The target was an Smr domain-containing protein from unclassified Chloroflexota, possibly a single domain of it: MRRKQRSKTLPSVIRTGIYSSESAGLELDLHRLTIDEALPKVDQFLYDAYVSRVYSVRIVHGKGTGVLRSAVRGYLPQHHLVKSFRLAGREEGGVGVTIVKLVDK

The starting binder was an antibody Fv with a heavy chain (HC) and a light chain (LC): VH: EVQLVESGGGLVQPGGSLRLSCAASGFTISDYKIHWVRQAPGKGLEWVASINVRHGVKYYADSVKGRFTISADTSKNTAYLQMNSLRAEDTAVYYCARSEKNLRLDYWGQGTLVTVSS VL: DIQMTQSPSSLSASVGDRVTITCRASQSIVEFLAWYQQKPGKAPKLLIYSADTLQSGVPSRFSGSRSGTDFTLTISSLQPEDFATYYCQQSGGTKWTFGQGTKVEIK

Predicted complex (target, then binder):
Amino acid sequence: MRRKQRSKTLPSVIRTGIYSSESAGLELDLHRLTIDEALPKVDQFLYDAYVSRVYSVRIVHGKGTGVLRSAVRGYLPQHHLVKSFRLAGREEGGVGVTIVKLVDK
Amino acid sequence: EVQLVESGGGLVQPGGSLRLSCAASGFTISDYKIHWVRQAPGKGLEWVASINVRHGVKYYADSVKGRFTISADTSKNTAYLQMNSLRAEDTAVYYCARSEKNLRLDYWGQGTLVTVSS
Amino acid sequence: DIQMTQSPSSLSASVGDRVTITCRASQSIVEFLAWYQQKPGKAPKLLIYSADTLQSGVPSRFSGSRSGTDFTLTISSLQPEDFATYYCQQSGGTKWTFGQGTKVEIK
């Protein structure tokens, strides 16, 4: 599937310091993207979050067929800014969301 | 022993095309990123393109985007740079190099010369 | 894109001198900076990565440091074989960039 909207240079949802819970940090929504569209956006999002000194972020990939979820989660271990990641708990958006912790030196 | 060997350089006319190869040995390219870096005569190093071979994630310098395509063939343990619509300013020695994630370019090839001239 | 401003563009020094080369990133790259040495007609050789980690086999007279977006390569006692051009390179962003280089000449 190819998306025609190409003008975004930043994640569509950048919210810093919104509250003490990490579940409501910066969020990237990848719904309806192909893998080829999604992975570069993950790269840019993690970099933008890191530059903004936000070290806990959310990637919304959805449940769907699980293809996008698997691709994103298989990619994260290879990313130089990723410290760890886990699926979100029920109170954090559920299994359609991956919580990513960034290196914080 | 880790080695990278570039080939396919040569003389080409402006507007022409050339395909460079980067044959890897001593490691599996799908475990790394492969980069192309060029150096015009008497000038500094310029990063050109990269590929995360396992996941197919590619990036290009603005100076080559839309004209160059990086790719890899894991069965041949080889990366490629397809260069189209070549210009005189593309004249350079082209190196391939590898990186583990975004840490360092630890092994480089010897370079292959591309000359774009009438 | 992340710009790397490297200085000086050239310097002359004597064997035994302490040499310092600096790079400034236009935005944060954390520690994701490497230093390379290149001699004429040769491929670049990695010296330092992650700002301050010495590559295996590189002499200990080479060191790197970071202060925010400012990065420094230091050669504590310049040797005749250190006559070369030095480049910094950032890998913090999605596109990589090199500094413009510093030519070190032996007086």
């Amino acid at each position: 599937m190819r998306r025609k909207q190409r003008s975004k240079t930043l994640p569509s949802v950048i919210r810093t310091g919104i509250y003490s819970s990490e579940s409501a940090g910066l969020e990237l929504d990848l719904h309806r993207l192909t893998i080829d569209e999604a992975l570069p956006k993950v790269d840019q999002f993690l970099y933008d979050a890191y530059v903004s000194r936000v070290y806990s972020v959310r990637i919304v990939h959805g449940k769907g067929t699980g293809v996008l979820r698997s691709a994103v989660r298989g990619y994260l271990p290879q990313h130089h800014l990723v410290k760890s990641f886990r699926l979100a708990g029920r109170e954090e958006g559920g299994v359609g969301v991956t919580i990513v912790k960034l290196v914080d030196k | 022993e880790v080695q990278l060997v570039e080939s396919g350089g040569g003389l080409v006319q402006p507007g022409g095309s050339l395909r460079l190869s980067c044959a890897a040995s001593g490691f599996t390219i799908s475990d790394y990123k492969i980069h192309w870096v060029r150096q015009a005569p008497g000038k500094g190093l310029e990063w050109v393109a990269s590929i995360n071979v396992r996941h197919g994630v590619k990036y290009y310098a603005d100076s080559v985007k839309g004209r160059f395509t990086i790719s890899a063939d894991t069965s041949k343990n080889t990366a490629y740079l397809q260069m189209n619509s070549l210009r005189a300013e593309d004249t350079a020695v082209y190196y391939c190099a590898r990186s583990e994630k975004n840490l360092r370019l630890d092994y480089w090839g010897q370079g292959t010369l591309v000359t774009v001239s009438s | 894109d992340i710009q790397m401003t490297q200085s000086p563009s050239s310097l002359s020094a004597s064997v035994g001198d302490r040499v310092t080369i600096t790079c400034r990133a236009s935005q944060s790259i954390v520690e994701f900076l490497a230093w390379y040495q290149q001699k004429p007609g040769k491929a670049p050789k990695l010296l330092i990565y992650s700002a301050d980690t010495l590559q295996s086999g590189v002499p200990s007279r080479f060191s790197g440091s970071r202060s925010g977006t400012d990065f420094t390569l230091t050669i504590s006692s310049l040797q005749p074989e250190d006559f070369a051009t030095y480049y910094c390179q950032q890998s913090g962003g999605t596109k990589w960039t090199f500094g413009q280089g510093t030519k070190v000449e032996i007086k």

The site was mostly helical, covering target residues from L39 to V51 and from A71 to Q78, along with loop residues including H80, L81, V103 and K105. Binder residues carry HC or LC and are numbered sequentially along each chain; unprefixed residues belong to the target. All structures were predicted, and every binding outcome was computed from them rather than measured. Each round tested one mutation on the working design, the best so far.

The first round tested HC V57D in CDR-H2, where the valine packed against L39 and Y75. The variant scored far below the starting design. No reliable pose emerged, probably because a charged carboxylate is costly to bury against a hydrophobic patch.

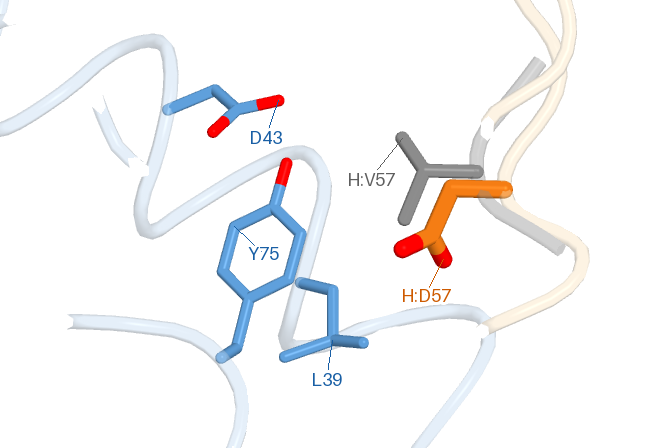
HC V57D overlaid on the earlier pose near L39, D43 and Y75, with the old side chain gray, the new one orange and target residues blue. Throughout, dashed lines are the polar contacts of just the one model drawn; the text follows the consensus of the predictions, so the two can differ.

Round 2 introduced HC K101T in CDR-H3, replacing a lysine that lay against Q78. It ranked far worse, and the complex could not be modelled with confidence. A short, branched threonine may have lacked the reach of lysine.

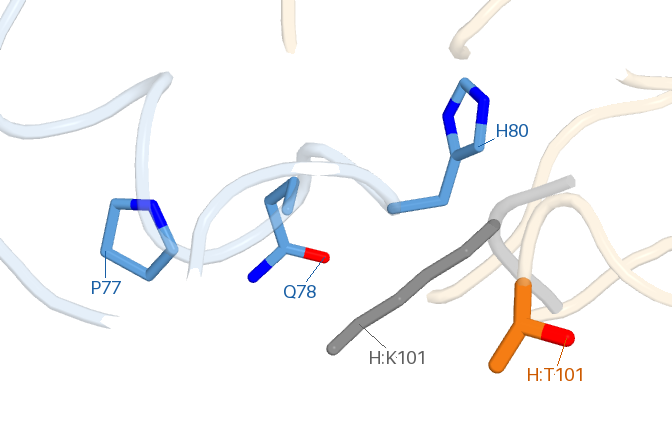
HC K101T overlaid on the earlier pose near P77, Q78 and H80.

In round 3, LC V30M changed a CDR-L1 valine that packed on Y50. Predicted binding was reduced. Methionine still met Y50, so the contacts did not explain the loss, although a longer, more flexible chain can cost more to hold in place.

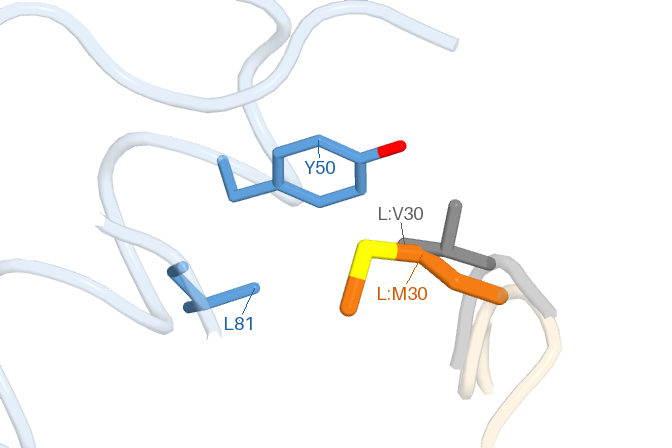
LC V30M with Y50 and L81.

Round 4 made LC G92R in CDR-L3, where the glycine backbone hydrogen-bonded to H80. This variant scored far below the working design and had no dependable pose. A large, charged side chain was probably hard to accommodate where the backbone came so close to the target.

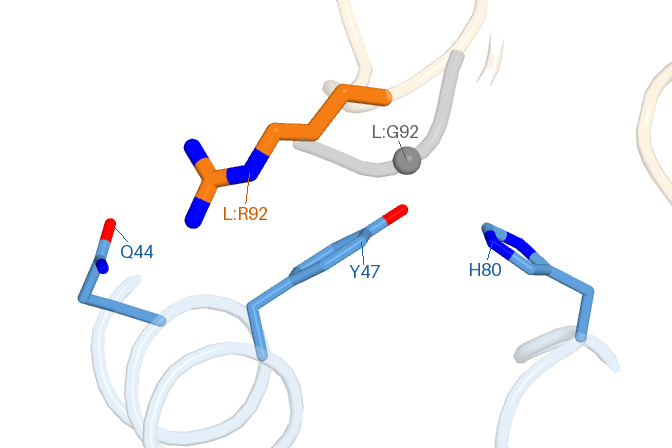
LC G92R with Q44, Y47 and H80.

LC E31W, in round 5, replaced a CDR-L1 glutamate that only grazed K105. Predicted binding was greatly reduced, and the binder's placement became uncertain. Adding a bulky ring or removing negative charge near the lysine could have been responsible.

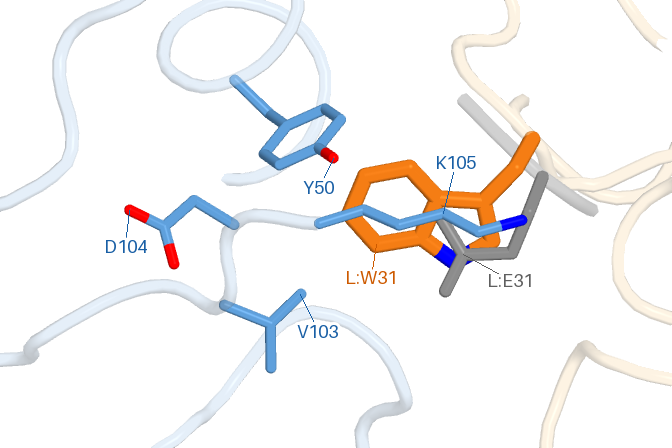
LC E31W with Y50, V103, D104 and K105.

Round 6 tested LC E31D, shortening that same glutamate at the edge of K105. The variant ranked better and became the working design. The aspartate made no consistent target contact, but HC K101 gained a hydrogen bond to the P77 backbone. The benefit may have been indirect, with a smaller acid allowing the Fv to settle differently.

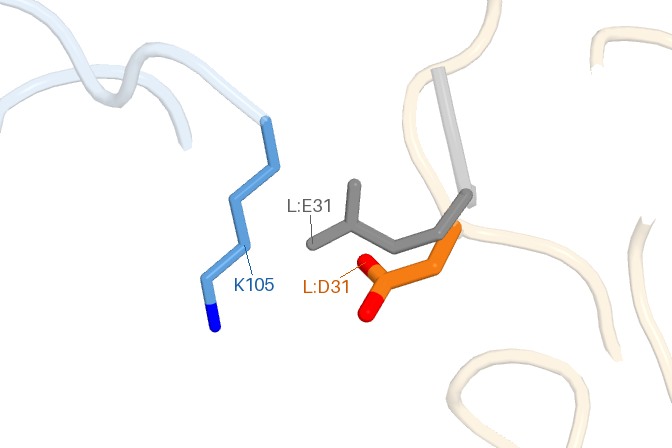
LC E31D with K105.

Round 7 examined LC S28W in CDR-L1, at a serine whose backbone hydrogen-bonded to Y47. It scored below the working design. Tryptophan kept that bond and added packing on V51, so no lost contact accounted for the result; the ring may simply have been too large to fit comfortably.

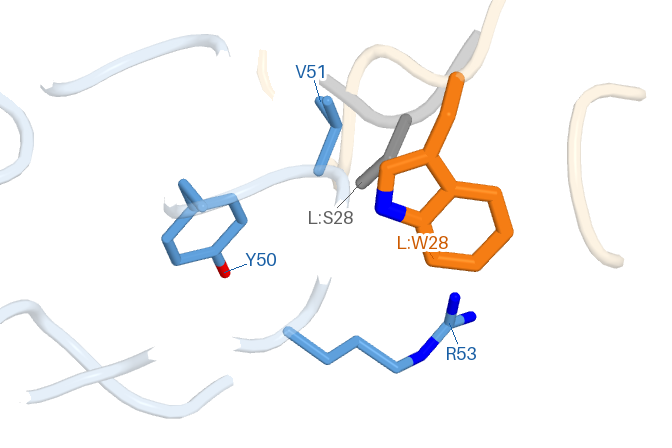
LC S28W with Y50, V51 and R53.

In round 8, LC G92F put an aromatic ring on the glycine whose backbone bonded to H80. The design ranked worse. Phenylalanine preserved the bond and packed against Y47, Y50, V51 and L81, while LC F32 regained a contact with L81 seen at the start. However, LC S28 lost its backbone bond to Y47, and LC T94 lost its packing on D43. As with arginine, added bulk here seemed to disturb the surrounding fit.

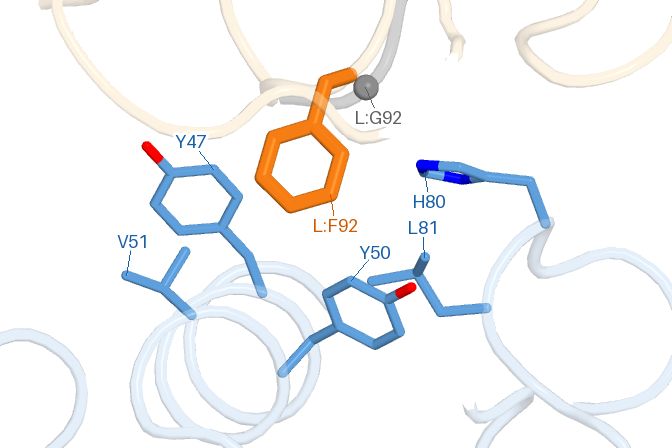
LC G92F with Y47, Y50, V51, H80 and L81.

Round 9 turned to CDR-H2 with HC H55F. The histidine packed on Y75 and, in the working design, hydrogen-bonded to Q78. Predicted binding was improved, and the mutation was kept. Phenylalanine gave up the hydrogen bond but packed against L39, G74, Y75 and Q78. A nonpolar ring probably suited this largely hydrophobic surface better than a polar imidazole.

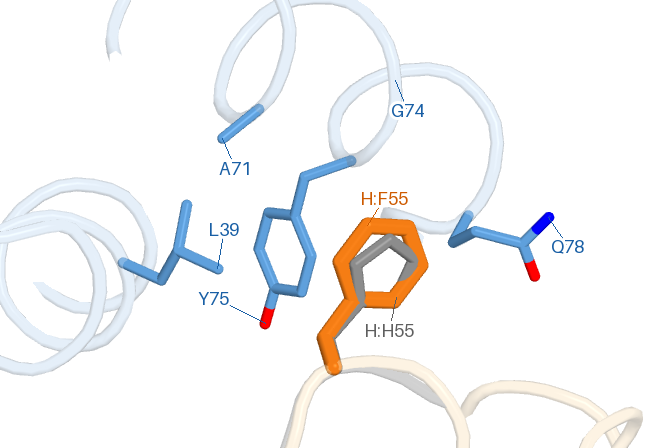
HC H55F with L39, A71, G74, Y75 and Q78.

HC Y59E followed in round 10, at a CDR-H2 tyrosine that both packed on D43 and hydrogen-bonded to it. The variant ranked far worse, with no credible pose. Glutamate removed the ring and its hydroxyl donor, and would probably have been repelled by D43.

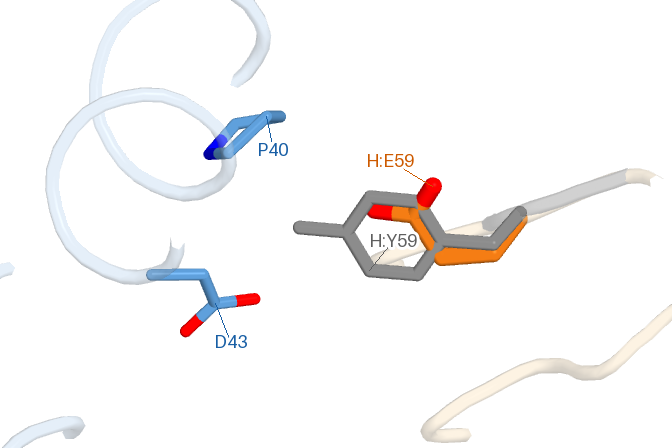
HC Y59E overlaid on the earlier pose near P40 and D43.

Round 11 tested LC T94H in CDR-L3, where threonine rested against D43. Predicted binding was essentially unchanged, so the threonine stayed. Histidine formed a hydrogen bond to Q44 but no longer packed on D43, an apparently even exchange.

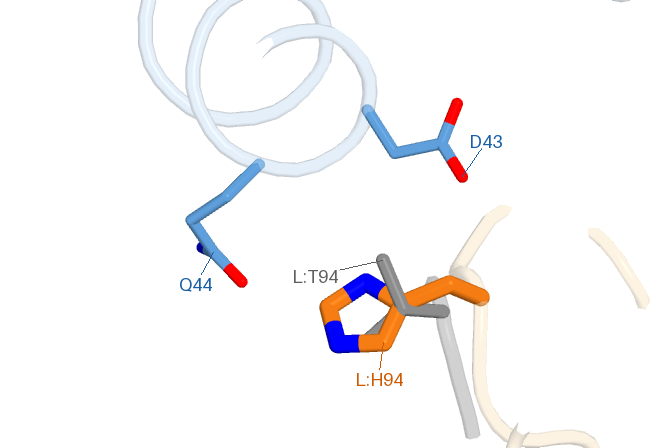
LC T94H with D43 and Q44.

In round 12, LC T94N replaced the same threonine beside D43. It scored above the working design and was carried forward. Asparagine retained the D43 packing and added a hydrogen bond to Q44. Its compact, neutral amide seemed able to serve both neighbours, although the Q44 bond did not persist in later models.

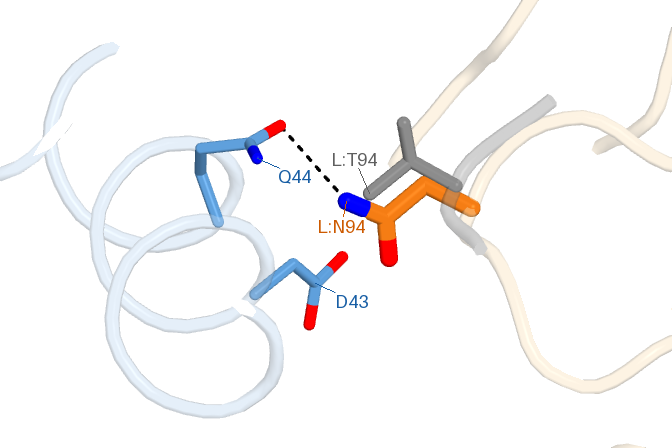
LC T94N with D43 and Q44.

Round 13 made LC S28L, at the serine bonded through its backbone to Y47. This design ranked better and became the new working design. Leucine maintained the bond and packed on both Y50 and V51. It probably matched this hydrophobic surface more closely than either the small serine or the much larger tryptophan.

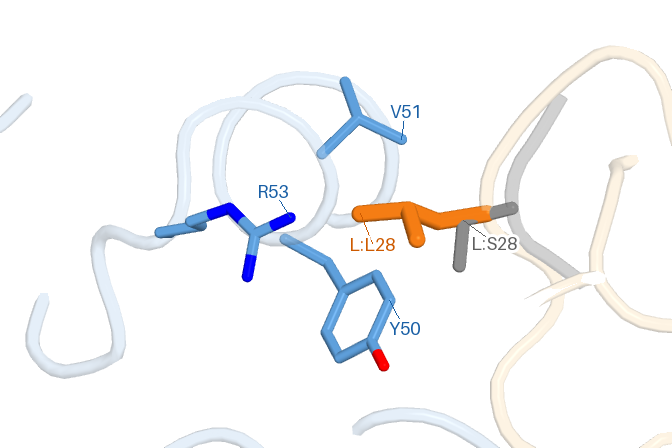
LC S28L with Y50, V51 and R53.

Round 14 swapped that leucine, with its Y47 bond and its packing on Y50 and V51, for its isomer through LC L28I. Predicted binding was reduced. Isoleucine still touched Y50 but lost both V51 and the backbone bond. Branching closer to the main chain may have shifted the loop, suggesting that shape mattered as well as hydrophobicity.

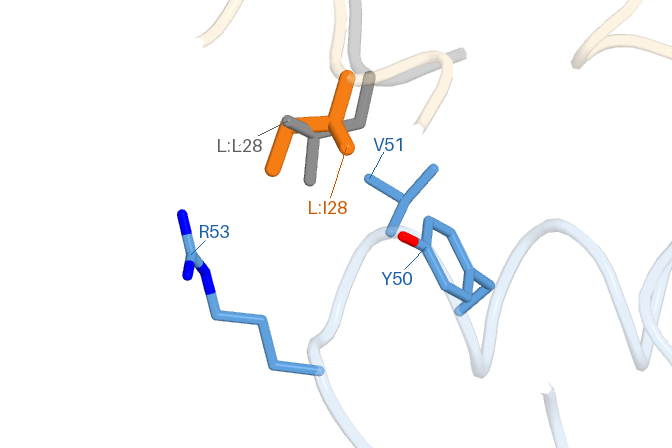
LC L28I with Y50, V51 and R53.

LC S91T, in round 15, added a methyl group to a CDR-L3 serine in marginal contact with H80. The variant scored below the working design. Threonine was just as marginal, but HC K101 lost its hydrogen bond to the P77 backbone. The extra methyl may have acted indirectly by nudging the neighbouring CDR-H3.

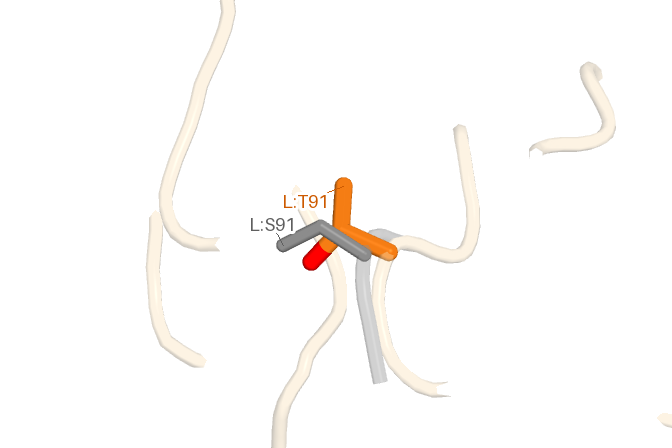
LC S91T, with no target residue close enough to be drawn.

Round 16 tested LC N94D, at an asparagine that by then only packed on D43. It ranked worse. The aspartate placed a negative charge near D43, and since the old and new side chains are similar in shape, repulsion was the likely cause.

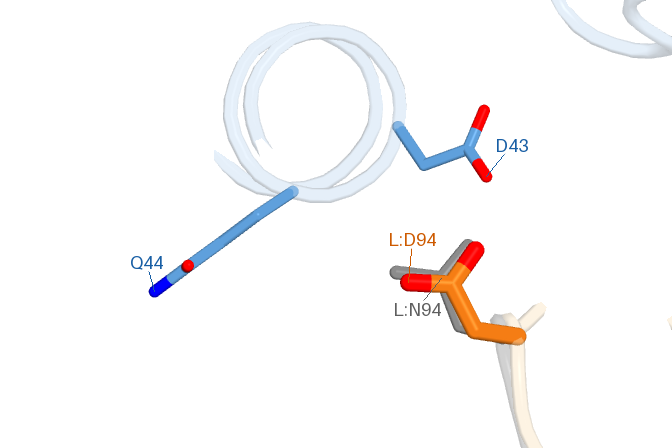
LC N94D with D43 and Q44.

The best design overall was that of round 13, which combined HC H55F with LC S28L, LC E31D and LC T94N: VH: EVQLVESGGGLVQPGGSLRLSCAASGFTISDYKIHWVRQAPGKGLEWVASINVRFGVKYYADSVKGRFTISADTSKNTAYLQMNSLRAEDTAVYYCARSEKNLRLDYWGQGTLVTVSS VL: DIQMTQSPSSLSASVGDRVTITCRASQLIVDFLAWYQQKPGKAPKLLIYSADTLQSGVPSRFSGSRSGTDFTLTISSLQPEDFATYYCQQSGGNKWTFGQGTKVEIK

It scored far above the starting design and had a confidently predicted interface. In this model, LC D31 formed a salt bridge with K105 that had not been evident when the mutation was introduced, and LC V30 packed against V103 and K105 as well as Y50.

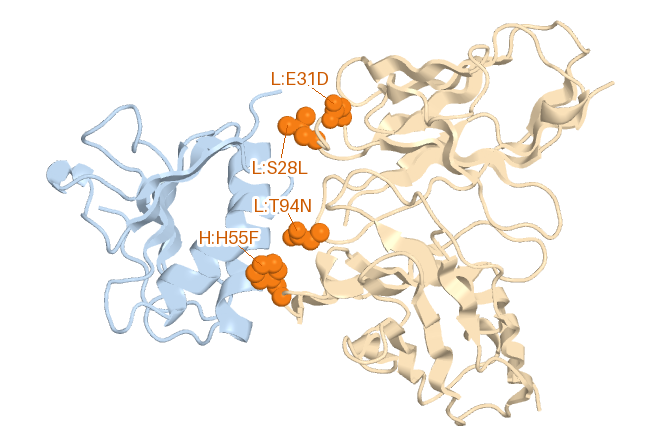
The final complex, with the target pale blue, the binder pale orange and side chains that differ from the start as orange spheres.

For this target, the predictions favored nonpolar side chains on two patches: phenylalanine at HC 55 and valine at HC 57 against L39 and Y75, and leucine at LC 28 and valine at LC 30 around Y50 and V51. Near D43 they favored neutral hydrogen-bonding residues, tyrosine at HC 59 and asparagine at LC 94. They also preferred a long lysine at HC 101 for P77 and Q78, a short acid at LC 31 near K105, and small residues at LC 91 and LC 92, with the backbone bonds to Y47 and H80 intact. LC I2 and LC Q27 at Y47, and HC N102 and LC F32 at H80, also supported the modelled interface but were never varied. The predictions disfavored acids near D43 or the L39–Y75 patch, tryptophan at LC 28 or LC 31, added branching at LC 91, isoleucine at LC 28, and bulk at LC 92, even when it brought new contacts.